# Editing a minibinder against an anti-sigma factor antagonist

The target is the anti-sigma factor antagonist from *Planomonospora parontospora*.

Target sequence: MAWANPPGSGTLSVLTGLRGAVVIVRPTGELTMSTAPYFRTRLEQAAVFNTPPRVVVDTEEITFCDSAGLDVLTAVLHEIERGGGRLVLSGRNDRLLRILKTTGMDGRLQPYATTEDAVSHLAAFE

Starting binder: MKKKKEIMKIKVPFKDGTLYVDIEINGEPISLEIEGDEDVERFLKFLLYLVKQYPNAKIVHEEFIEDEDNEKAKRRLKMIREFIKKLKEQQ

Here is the predicted structure of the unmutated complex.
């Protein structure tokens, strides 16, 4: 029998913080094929709180990320930008940063050093 | 086997000066942290979005407040409670 992790299992949890015009999404755990659908749903939901959406993904507690995780970030980024919004990353995560550089995504997804820096930047965005 | 009813559980705990919202729909958790009064209105808009996405889900609402003297928490909870009551009446 194949074993599947249900959405929101012990492999990924997500806390969403509402900070005025900015929404902070804080995943903890792994961004993989098995957790990608749940992660995508939570990112899409984060885009609902404000018009246009202003979303920070705090990467500090992401422990593993593969191509399925990156595809979600990229897809949602494109959707948010088409709607006039912005999605940025924050937090220190050297492994994720290396993956972003290797795949050529660091120009659009270069993380801010802290979530507060990202929030301040997006709060000024119009 | 019988088809399970969809249930949207909404728990609104208040902890350490922070209002949290834990929503579970068909086993899928949605955890929110609300910082200020303006964020309550954004949360209410989000509840409308969820009801539209899950129109057949029965809403179950629970509250938990440990700090009886926190007037901001009570006011925010009252706003949320009244809104959820209206949503349930529309079902």
């Amino acid at each position: 029998m194949a074993w599947a992790n249900p959405p929101g299992s012990g492999t990924l949890s997500v806390l969403t913080g509402l900070r005025g015009a900015v929404v902070i999404v804080r995943p903890t755990g792994e961004l993989t094929m098995s957790t990608a659908p749940y992660f995508r749903t939570r990112l899409e939901q984060a885009a609902v709180f404000n018009t246009p959406p202003r979303v920070v993904v705090d990467t500090e507690e992401i422990t593993f990320c593969d191509s399925a995780g990156l595809d979600v970030l990229t897809a949602v980024l494109h959707e948010i930008e088409r709607g006039g919004g912005r999605l940025v990353l924050s937090g220190r995560n050297d492994r994720l940063l290396r993956i972003l550089k290797t795949t050529g995504m660091d120009g659009r997804l270069q993380p801010y050093a802290t979530t507060e820096d990202a929030v301040s930047h997006l709060a000024a965005f119009e | 086997m019988k088809k399970k009813k969809e249930i949207m559980k909404i728990k609104v705990p208040f902890k350490d000066g922070t209002l949290y919202v834990d929503i579970e729909i068909n086993g899928e958790p949605i955890s929110l942290e609300i910082e200020g009064d303006e964020d309550v209105e954004r949360f209410l808009k989000f509840l409308l979005y969820l009801v539209k996405q899950y129109p057949n889900a029965k809403i179950v609402h629970e509250e938990f407040i440990e700090d009886e003297d926190n007037e901001k928490a009570k006011r925010r909870l009252k706003m949320i409670r009244e809104f959820i009551k209206k949503l349930k009446e529309q079902q």

Every structure and outcome here comes from computer prediction, and none has been measured in the lab.

## Ser31→Ala/Asp39→Gln

Q: The binder's Ser31 touches target Leu15, and its backbone hydrogen-bonds to target Thr16 and Arg42. Binder Asp39 meets target Leu18 and hydrogen-bonds to the backbone of target Gly20. What do alanine and glutamine do here?

A: The candidate ranks far worse than the start, which remains the working design. No reliable binding arrangement emerges. Glutamine may be a poor substitute for aspartate's short, charged side chain.

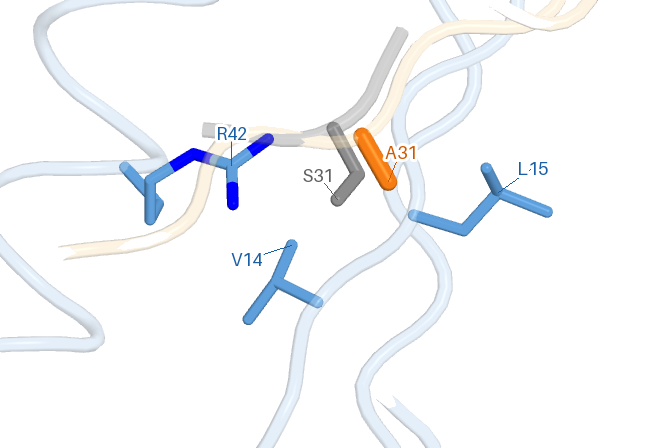
Ser31→Ala near target Val14, Leu15 and Arg42, with the old side chain gray, the new one orange and target residues blue. In every panel, a dashed line is a polar contact in that particular model; some don't hold up in repeat predictions, and the text doesn't count them.

## Leu32→Gln/Glu35→Leu/Asp39→Gln

Q: On the binder's third strand, Leu32 rests against target Thr16 and Phe49. In the following loop, Glu35 forms a salt bridge with target Arg19. What if both change along with Asp39?

A: This is predicted to diminish binding sharply, leaving the binder's placement uncertain. Removing both a hydrophobic contact and a charge pair could explain it.

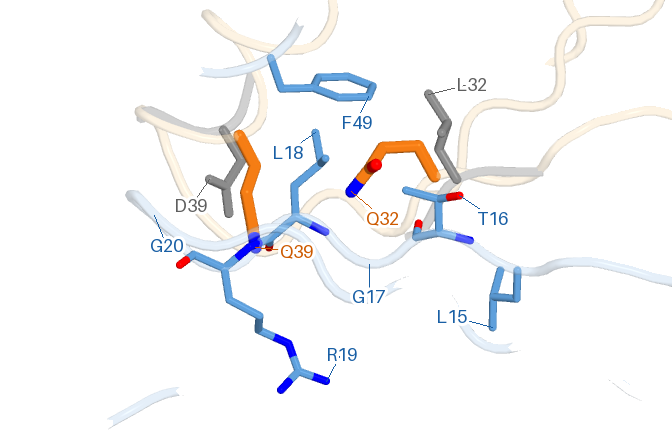
Leu32→Gln/Asp39→Gln overlaid on the earlier pose, near target Thr16, Leu18, Gly20 and Phe49.

## Ser31→Met/Glu33→His

Q: Like Ser31, binder Glu33 touches target Leu15. It also pairs backbones with target Thr16 and Leu18 and forms a salt bridge to target Arg19. How do methionine and histidine fare?

A: A much weaker binder is expected, with no dependable pose. Histidine gives up the negative charge, and methionine may crowd the paired strands.

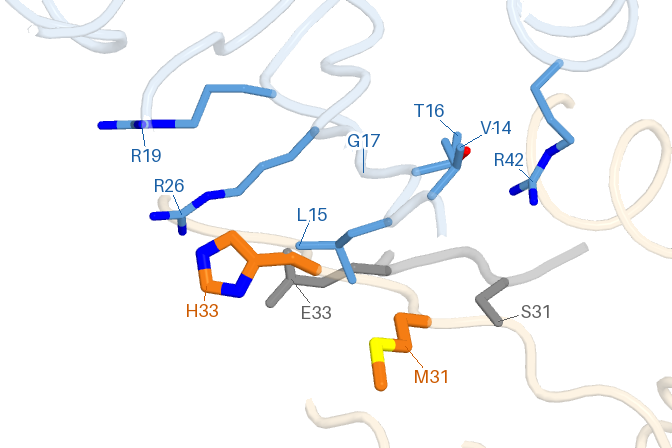
Ser31→Met/Glu33→His beside target Leu15, Thr16, Arg19 and Arg42.

## Ile34→Asp/Lys45→Leu/Phe46→Tyr

Q: Binder Ile34 grazes target Leu18. On the binder's first helix, Lys45 brushes target Val48 and Thr51, while Phe46 lies against target Gln45 and Phe49. What comes of replacing all three?

A: The result ranks far worse and cannot be placed reliably. Aspartate's charge and tyrosine's hydroxyl may be unwelcome near these largely hydrophobic partners.

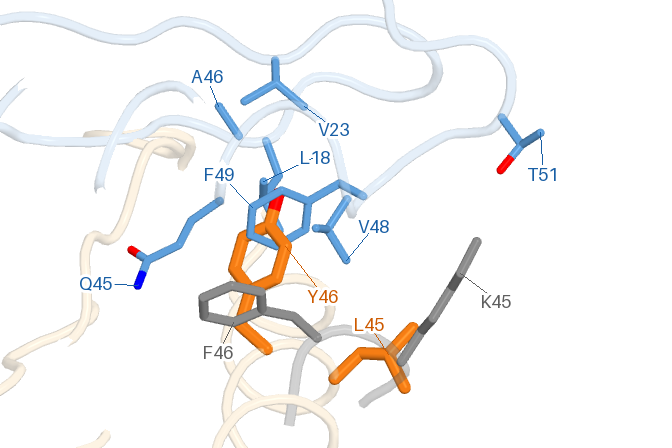
Lys45→Leu/Phe46→Tyr overlaid on the earlier pose, near target Gln45, Val48, Phe49 and Thr51.

## Leu32→Asn/Asp39→Asn/Lys45→Leu

Q: Suppose Lys45→Leu comes with asparagines in place of Leu32, which contacts target Phe49, and Asp39, which bonds to target Gly20. What follows?

A: These replacements are predicted to diminish binding greatly, and the new contacts are uncertain. Asparagine keeps aspartate's size at 39 but not its charge, and is probably too polar at 32.

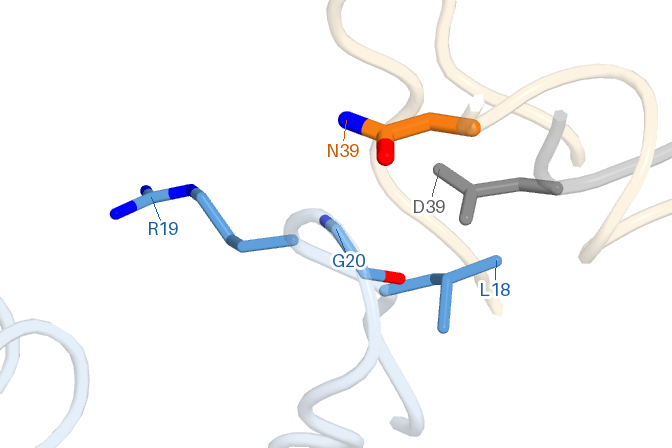
Asp39→Asn beside target Leu18, Arg19 and Gly20.

## Ile30→Leu/Lys45→Phe/Tyr49→Phe

Q: Binder Ile30 leans on target Arg42, and Tyr49 on target Val48, which Lys45 only skims. How does a more hydrophobic set perform?

A: It ranks far worse, without a trustworthy pose. Two of the replacements are chemically mild, and the old contacts do not explain so large a drop.

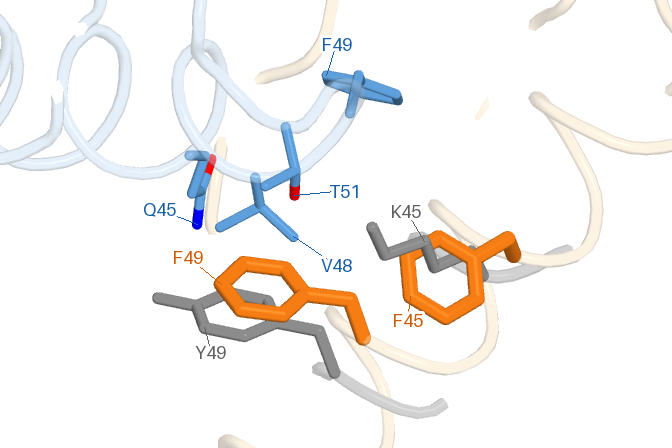
Lys45→Phe/Tyr49→Phe overlaid on the earlier pose, near target Gln45, Val48 and Thr51.

## Leu32→Pro/Phe46→Ile

Q: Binder Leu32 and Phe46 both touch target Phe49, one from the strand and one from the helix. What happens with proline and isoleucine?

A: The candidate is expected to be a far weaker binder, and its position is unresolved. Proline lacks a backbone NH and may distort the strand, while isoleucine removes an aromatic ring.

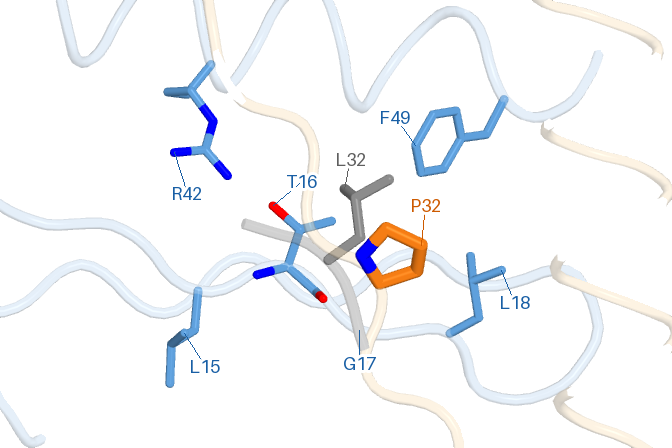
Leu32→Pro among target Thr16, Leu18, Arg42 and Phe49.

## Glu28→Lys/Phe46→Tyr/Leu50→Tyr

Q: Binder Glu28 touches target Pro7, and Leu50 just reaches target Gln45, a partner of Phe46. What do a charge reversal and two tyrosines bring?

A: Together they rank far worse, yielding no credible arrangement. The larger, more polar rings may fit badly against the target's helix.

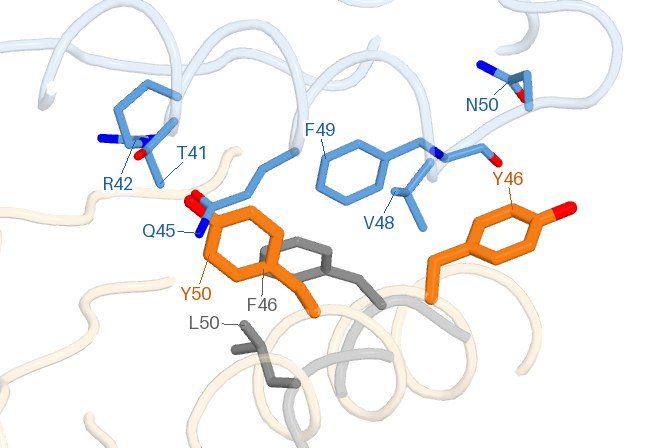
Phe46→Tyr/Leu50→Tyr overlaid on the earlier pose, near target Arg42, Gln45 and Phe49.

## Glu35→Asp/Arg42→Ile/Tyr49→Phe

Q: The binder's own Arg42 hydrogen-bonds to the target's Gly20 backbone and Asn50. What if it becomes isoleucine, while Glu35 shortens beside target Arg19 and Tyr49 loses its hydroxyl beside target Val48?

A: The combination is predicted to diminish binding steeply, with no reliable pose. A plausible cause is that isoleucine's side chain cannot make arginine's hydrogen bonds.

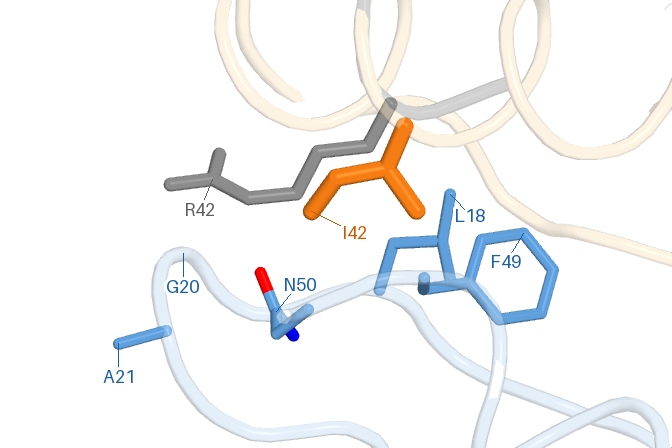
Binder Arg42→Ile overlaid on the earlier pose, near target Gly20, Phe49 and Asn50.

## Asp22→Asn/Ser31→Asp/Arg42→Lys

Q: Binder Asp22 has no lasting target contact, Ser31 pairs with target Thr16, and binder Arg42 bridges target Gly20 and Asn50. How do these polar replacements compare?

A: This candidate ranks better and becomes the working design. Lys42 preserves the hydrogen bonds, Asp31 keeps its backbone bonds, and Asn22 stays out of the interface. Aspartate may complement the positive charge of target Arg42, though no salt bridge appears and no single replacement can take the credit.

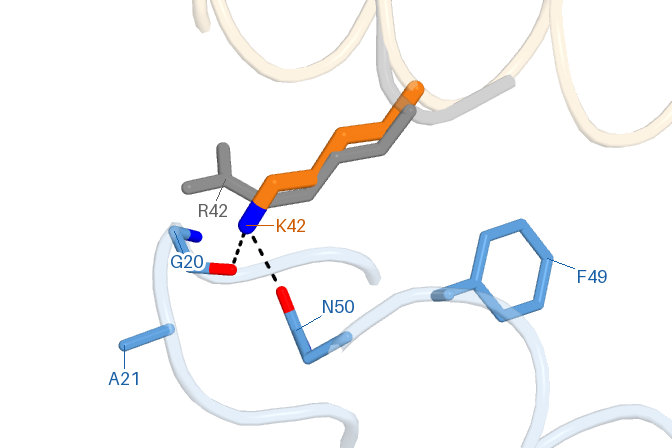
Binder Arg42→Lys beside target Gly20, Ala21, Phe49 and Asn50.

## Pro13→Val/Tyr49→Trp

Q: Pro13, on the binder's first strand, makes no consistent target contact, while Tyr49 sits against target Val48. What do valine and tryptophan change?

A: They are predicted to boost binding, and both join the working design. Trp49 reaches target Gln45 as well as Val48. Its broader ring may cover the helix better, and valine, which suits strands, may steady the binder's fold.

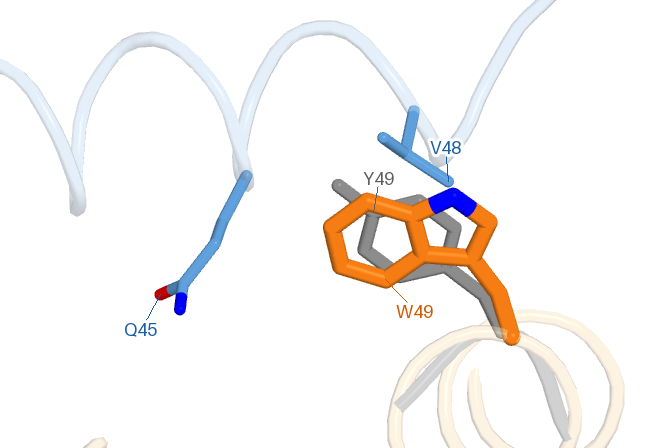
Tyr49→Trp beside target Gln45 and Val48.

## Asp39→Glu/Phe46→Asp

Q: Binder Asp39 still bonds to target Gly20, and Phe46 now contacts target Gln45, Val48 and Phe49. What if the first lengthens and the second turns acidic?

A: A much weaker binder is expected, with no clear placement. Burying a charge against valine and phenylalanine is likely costly, and glutamate may overshoot the target's loop.

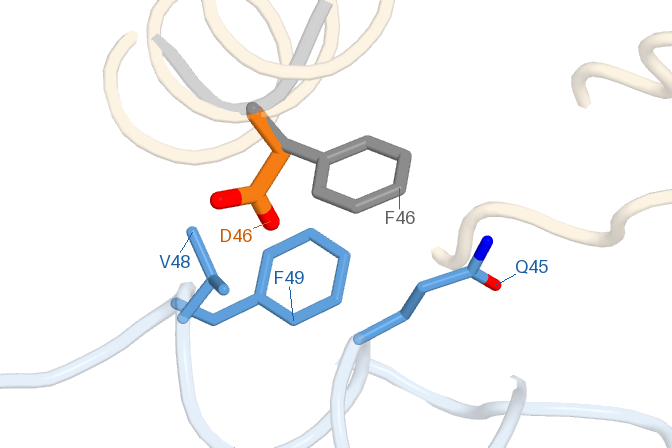
Phe46→Asp overlaid on the earlier pose, near target Gln45, Val48 and Phe49.

## Pro29→Ile/Asp39→Ile/Trp49→Tyr

Q: Binder Pro29 touches target Tyr38 and hydrogen-bonds to it through the backbone. What if isoleucine replaces both Pro29 and Asp39, the partner of target Gly20, while Trp49 reverts to tyrosine?

A: The candidate ranks worse and is set aside. The pose shifts: Ile29 meets target Pro7 and Gly8, with backbone bonds to target Tyr38 and Arg42, and Tyr49 retains target Gln45 and Val48. However, Ile39 disengages, Lys42 loses its bond to target Asn50, and Phe46 leaves target Val48. The helix's looser hold may outweigh the strand's gains.

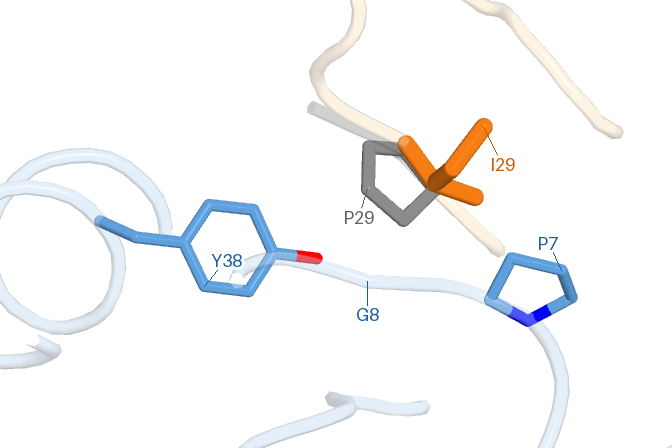
Pro29→Ile near target Pro7, Gly8 and Tyr38, with the old binder overlaid on the new pose.

## Ile30→Arg/Leu32→Val

Q: Binder Ile30 lies against target Arg42 and Gln45, and Leu32 against target Thr16 and Phe49. How do arginine and valine do?

A: The pair is predicted to diminish binding greatly, leaving the pose in doubt. The new arginine may repel target Arg42, and valine may be too short to fill leucine's space.

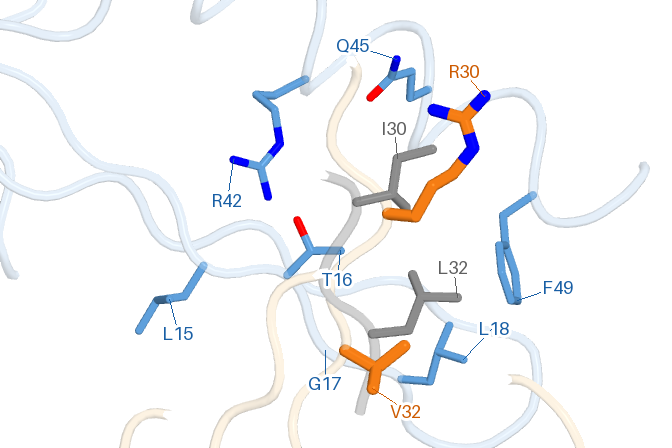
Ile30→Arg/Leu32→Val near target Thr16, Arg42, Gln45 and Phe49.

## Ile34→Met/Leu50→Ser

Q: Binder Ile34 now rests on target Leu18, while Leu50 lightly touches target Gln45. What is the effect of methionine and serine?

A: This candidate ranks far worse, with no dependable contacts to inspect. Methionine may brace the strand less well, and serine may weaken the binder's internal packing.

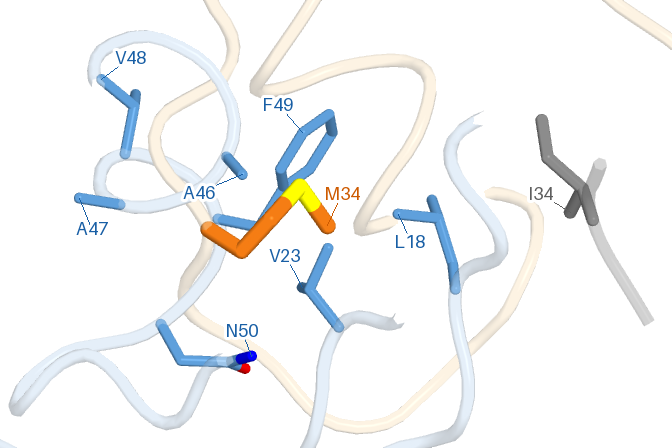
Ile34→Met overlaid on the earlier pose, near target Leu18, Val23 and Phe49.

## Glu33→Tyr/Lys42→His/Phe46→Met

Q: Binder Glu33 pairs with target Thr16 and Leu18, Lys42 bonds to target Asn50, and Phe46 presses against the target's helix. What if all three change?

A: The result is expected to be a far weaker binder, of uncertain placement. Histidine may lack the reach and charge that lysine and arginine share, and methionine offers no flat ring.

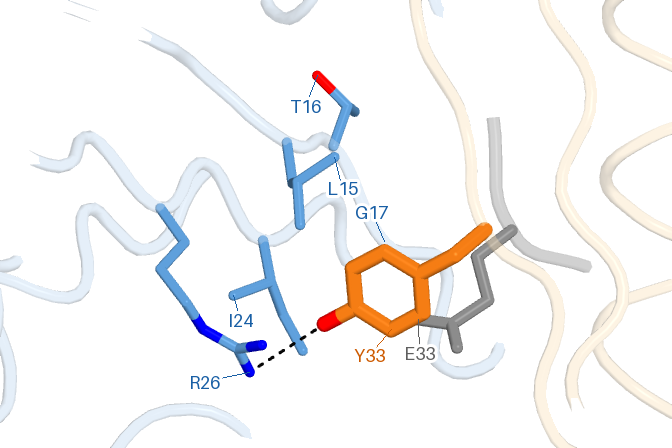
Glu33→Tyr near target Leu15, Thr16, Ile24 and Arg26.

## Asp31→Glu/Phe43→Met/Phe46→Tyr

Q: Binder Asp31 bonds through its backbone to target Thr16 and Arg42. Phe43 grazes target Leu18 and Phe49, and Phe46 covers target Gln45, Val48 and Phe49. How do chemically similar replacements rank?

A: They rank far worse. Tyr46 gains a hydrogen bond to target Gln45 but loses target Val48, Glu31 loses the bond to target Arg42, and Met43 brushes only target Leu18. New contacts elsewhere, including a backbone bond from Pro29 to target Arg42, apparently do not compensate.

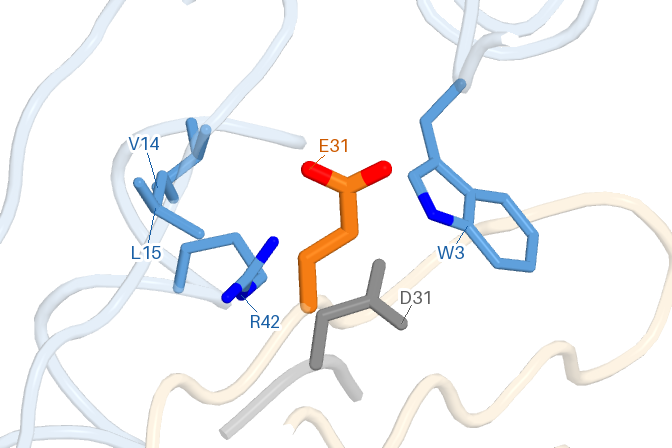
Asp31→Glu near target Trp3, Val14, Leu15 and Arg42.

## Leu32→Ile/Gly36→Tyr/Ile65→Glu

Q: Binder Leu32 contacts target Thr16 and Phe49, while Gly36, in a loop, and Ile65, on the fifth strand, have no regular target partner. What do isoleucine, tyrosine and glutamate do?

A: They are predicted to boost binding, and all enter the working design. Ile32 contacts target Leu18 instead, Tyr36 skims target Arg19, and Glu65 stays out of the interface. Isoleucine may suit the strand while keeping the hydrophobic bulk that valine lacks, but its contribution is not isolated.

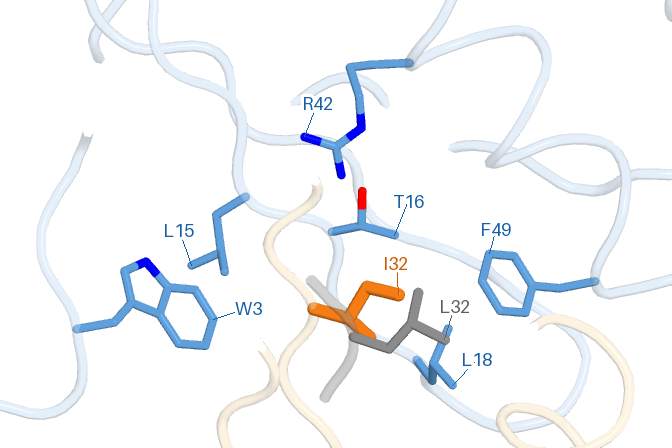
Leu32→Ile among target Thr16, Leu18, Arg42 and Phe49.

## The final design

The best design carries Pro13→Val/Asp22→Asn/Ser31→Asp/Leu32→Ile/Gly36→Tyr/Arg42→Lys/Tyr49→Trp/Ile65→Glu. It ranks far better than the start, and its interface is predicted with confidence.

Final sequence: MKKKKEIMKIKVVFKDGTLYVNIEINGEPIDIEIEYDEDVEKFLKFLLWLVKQYPNAKIVHEEFEEDEDNEKAKRRLKMIREFIKKLKEQQ

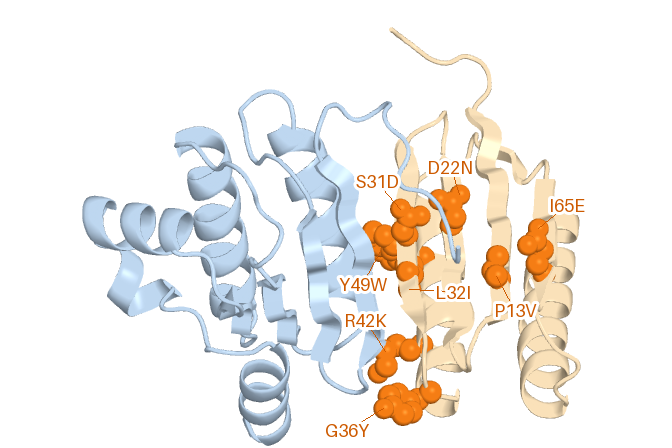
The final complex, with the target pale blue, the binder pale orange and side chains that differ from the start as orange spheres.

## What this target wants from a binder

Every candidate combines replacements, so preferences at individual positions are inferences.

The predictions favor a binder strand that pairs with target Thr16 and Leu18 through the backbones of positions 31 and 33, with Pro29 meeting target Tyr38. They favor a short polar side chain at 31, aspartate in the best design, and glutamate at 33. Isoleucines supply the packing: position 30 against target Arg42 and Gln45, and positions 32 and 34 against target Leu18.

On the binder's helix, they favor aspartate at 39 for the target's Gly20 backbone, and a long, positive side chain at 42 that reaches target Gly20 and Asn50. Aromatic rings complete the interface, with Phe46 against target Gln45, Val48 and Phe49, and Trp49 alongside.

The predictions argue against arginine at 30, longer side chains at 31, polar residues, proline or valine at 32, and shorter side chains at 42. Every candidate that replaces binder Asp39 or Phe46 ranks worse, even with a close chemical relative, so those are the positions to leave alone.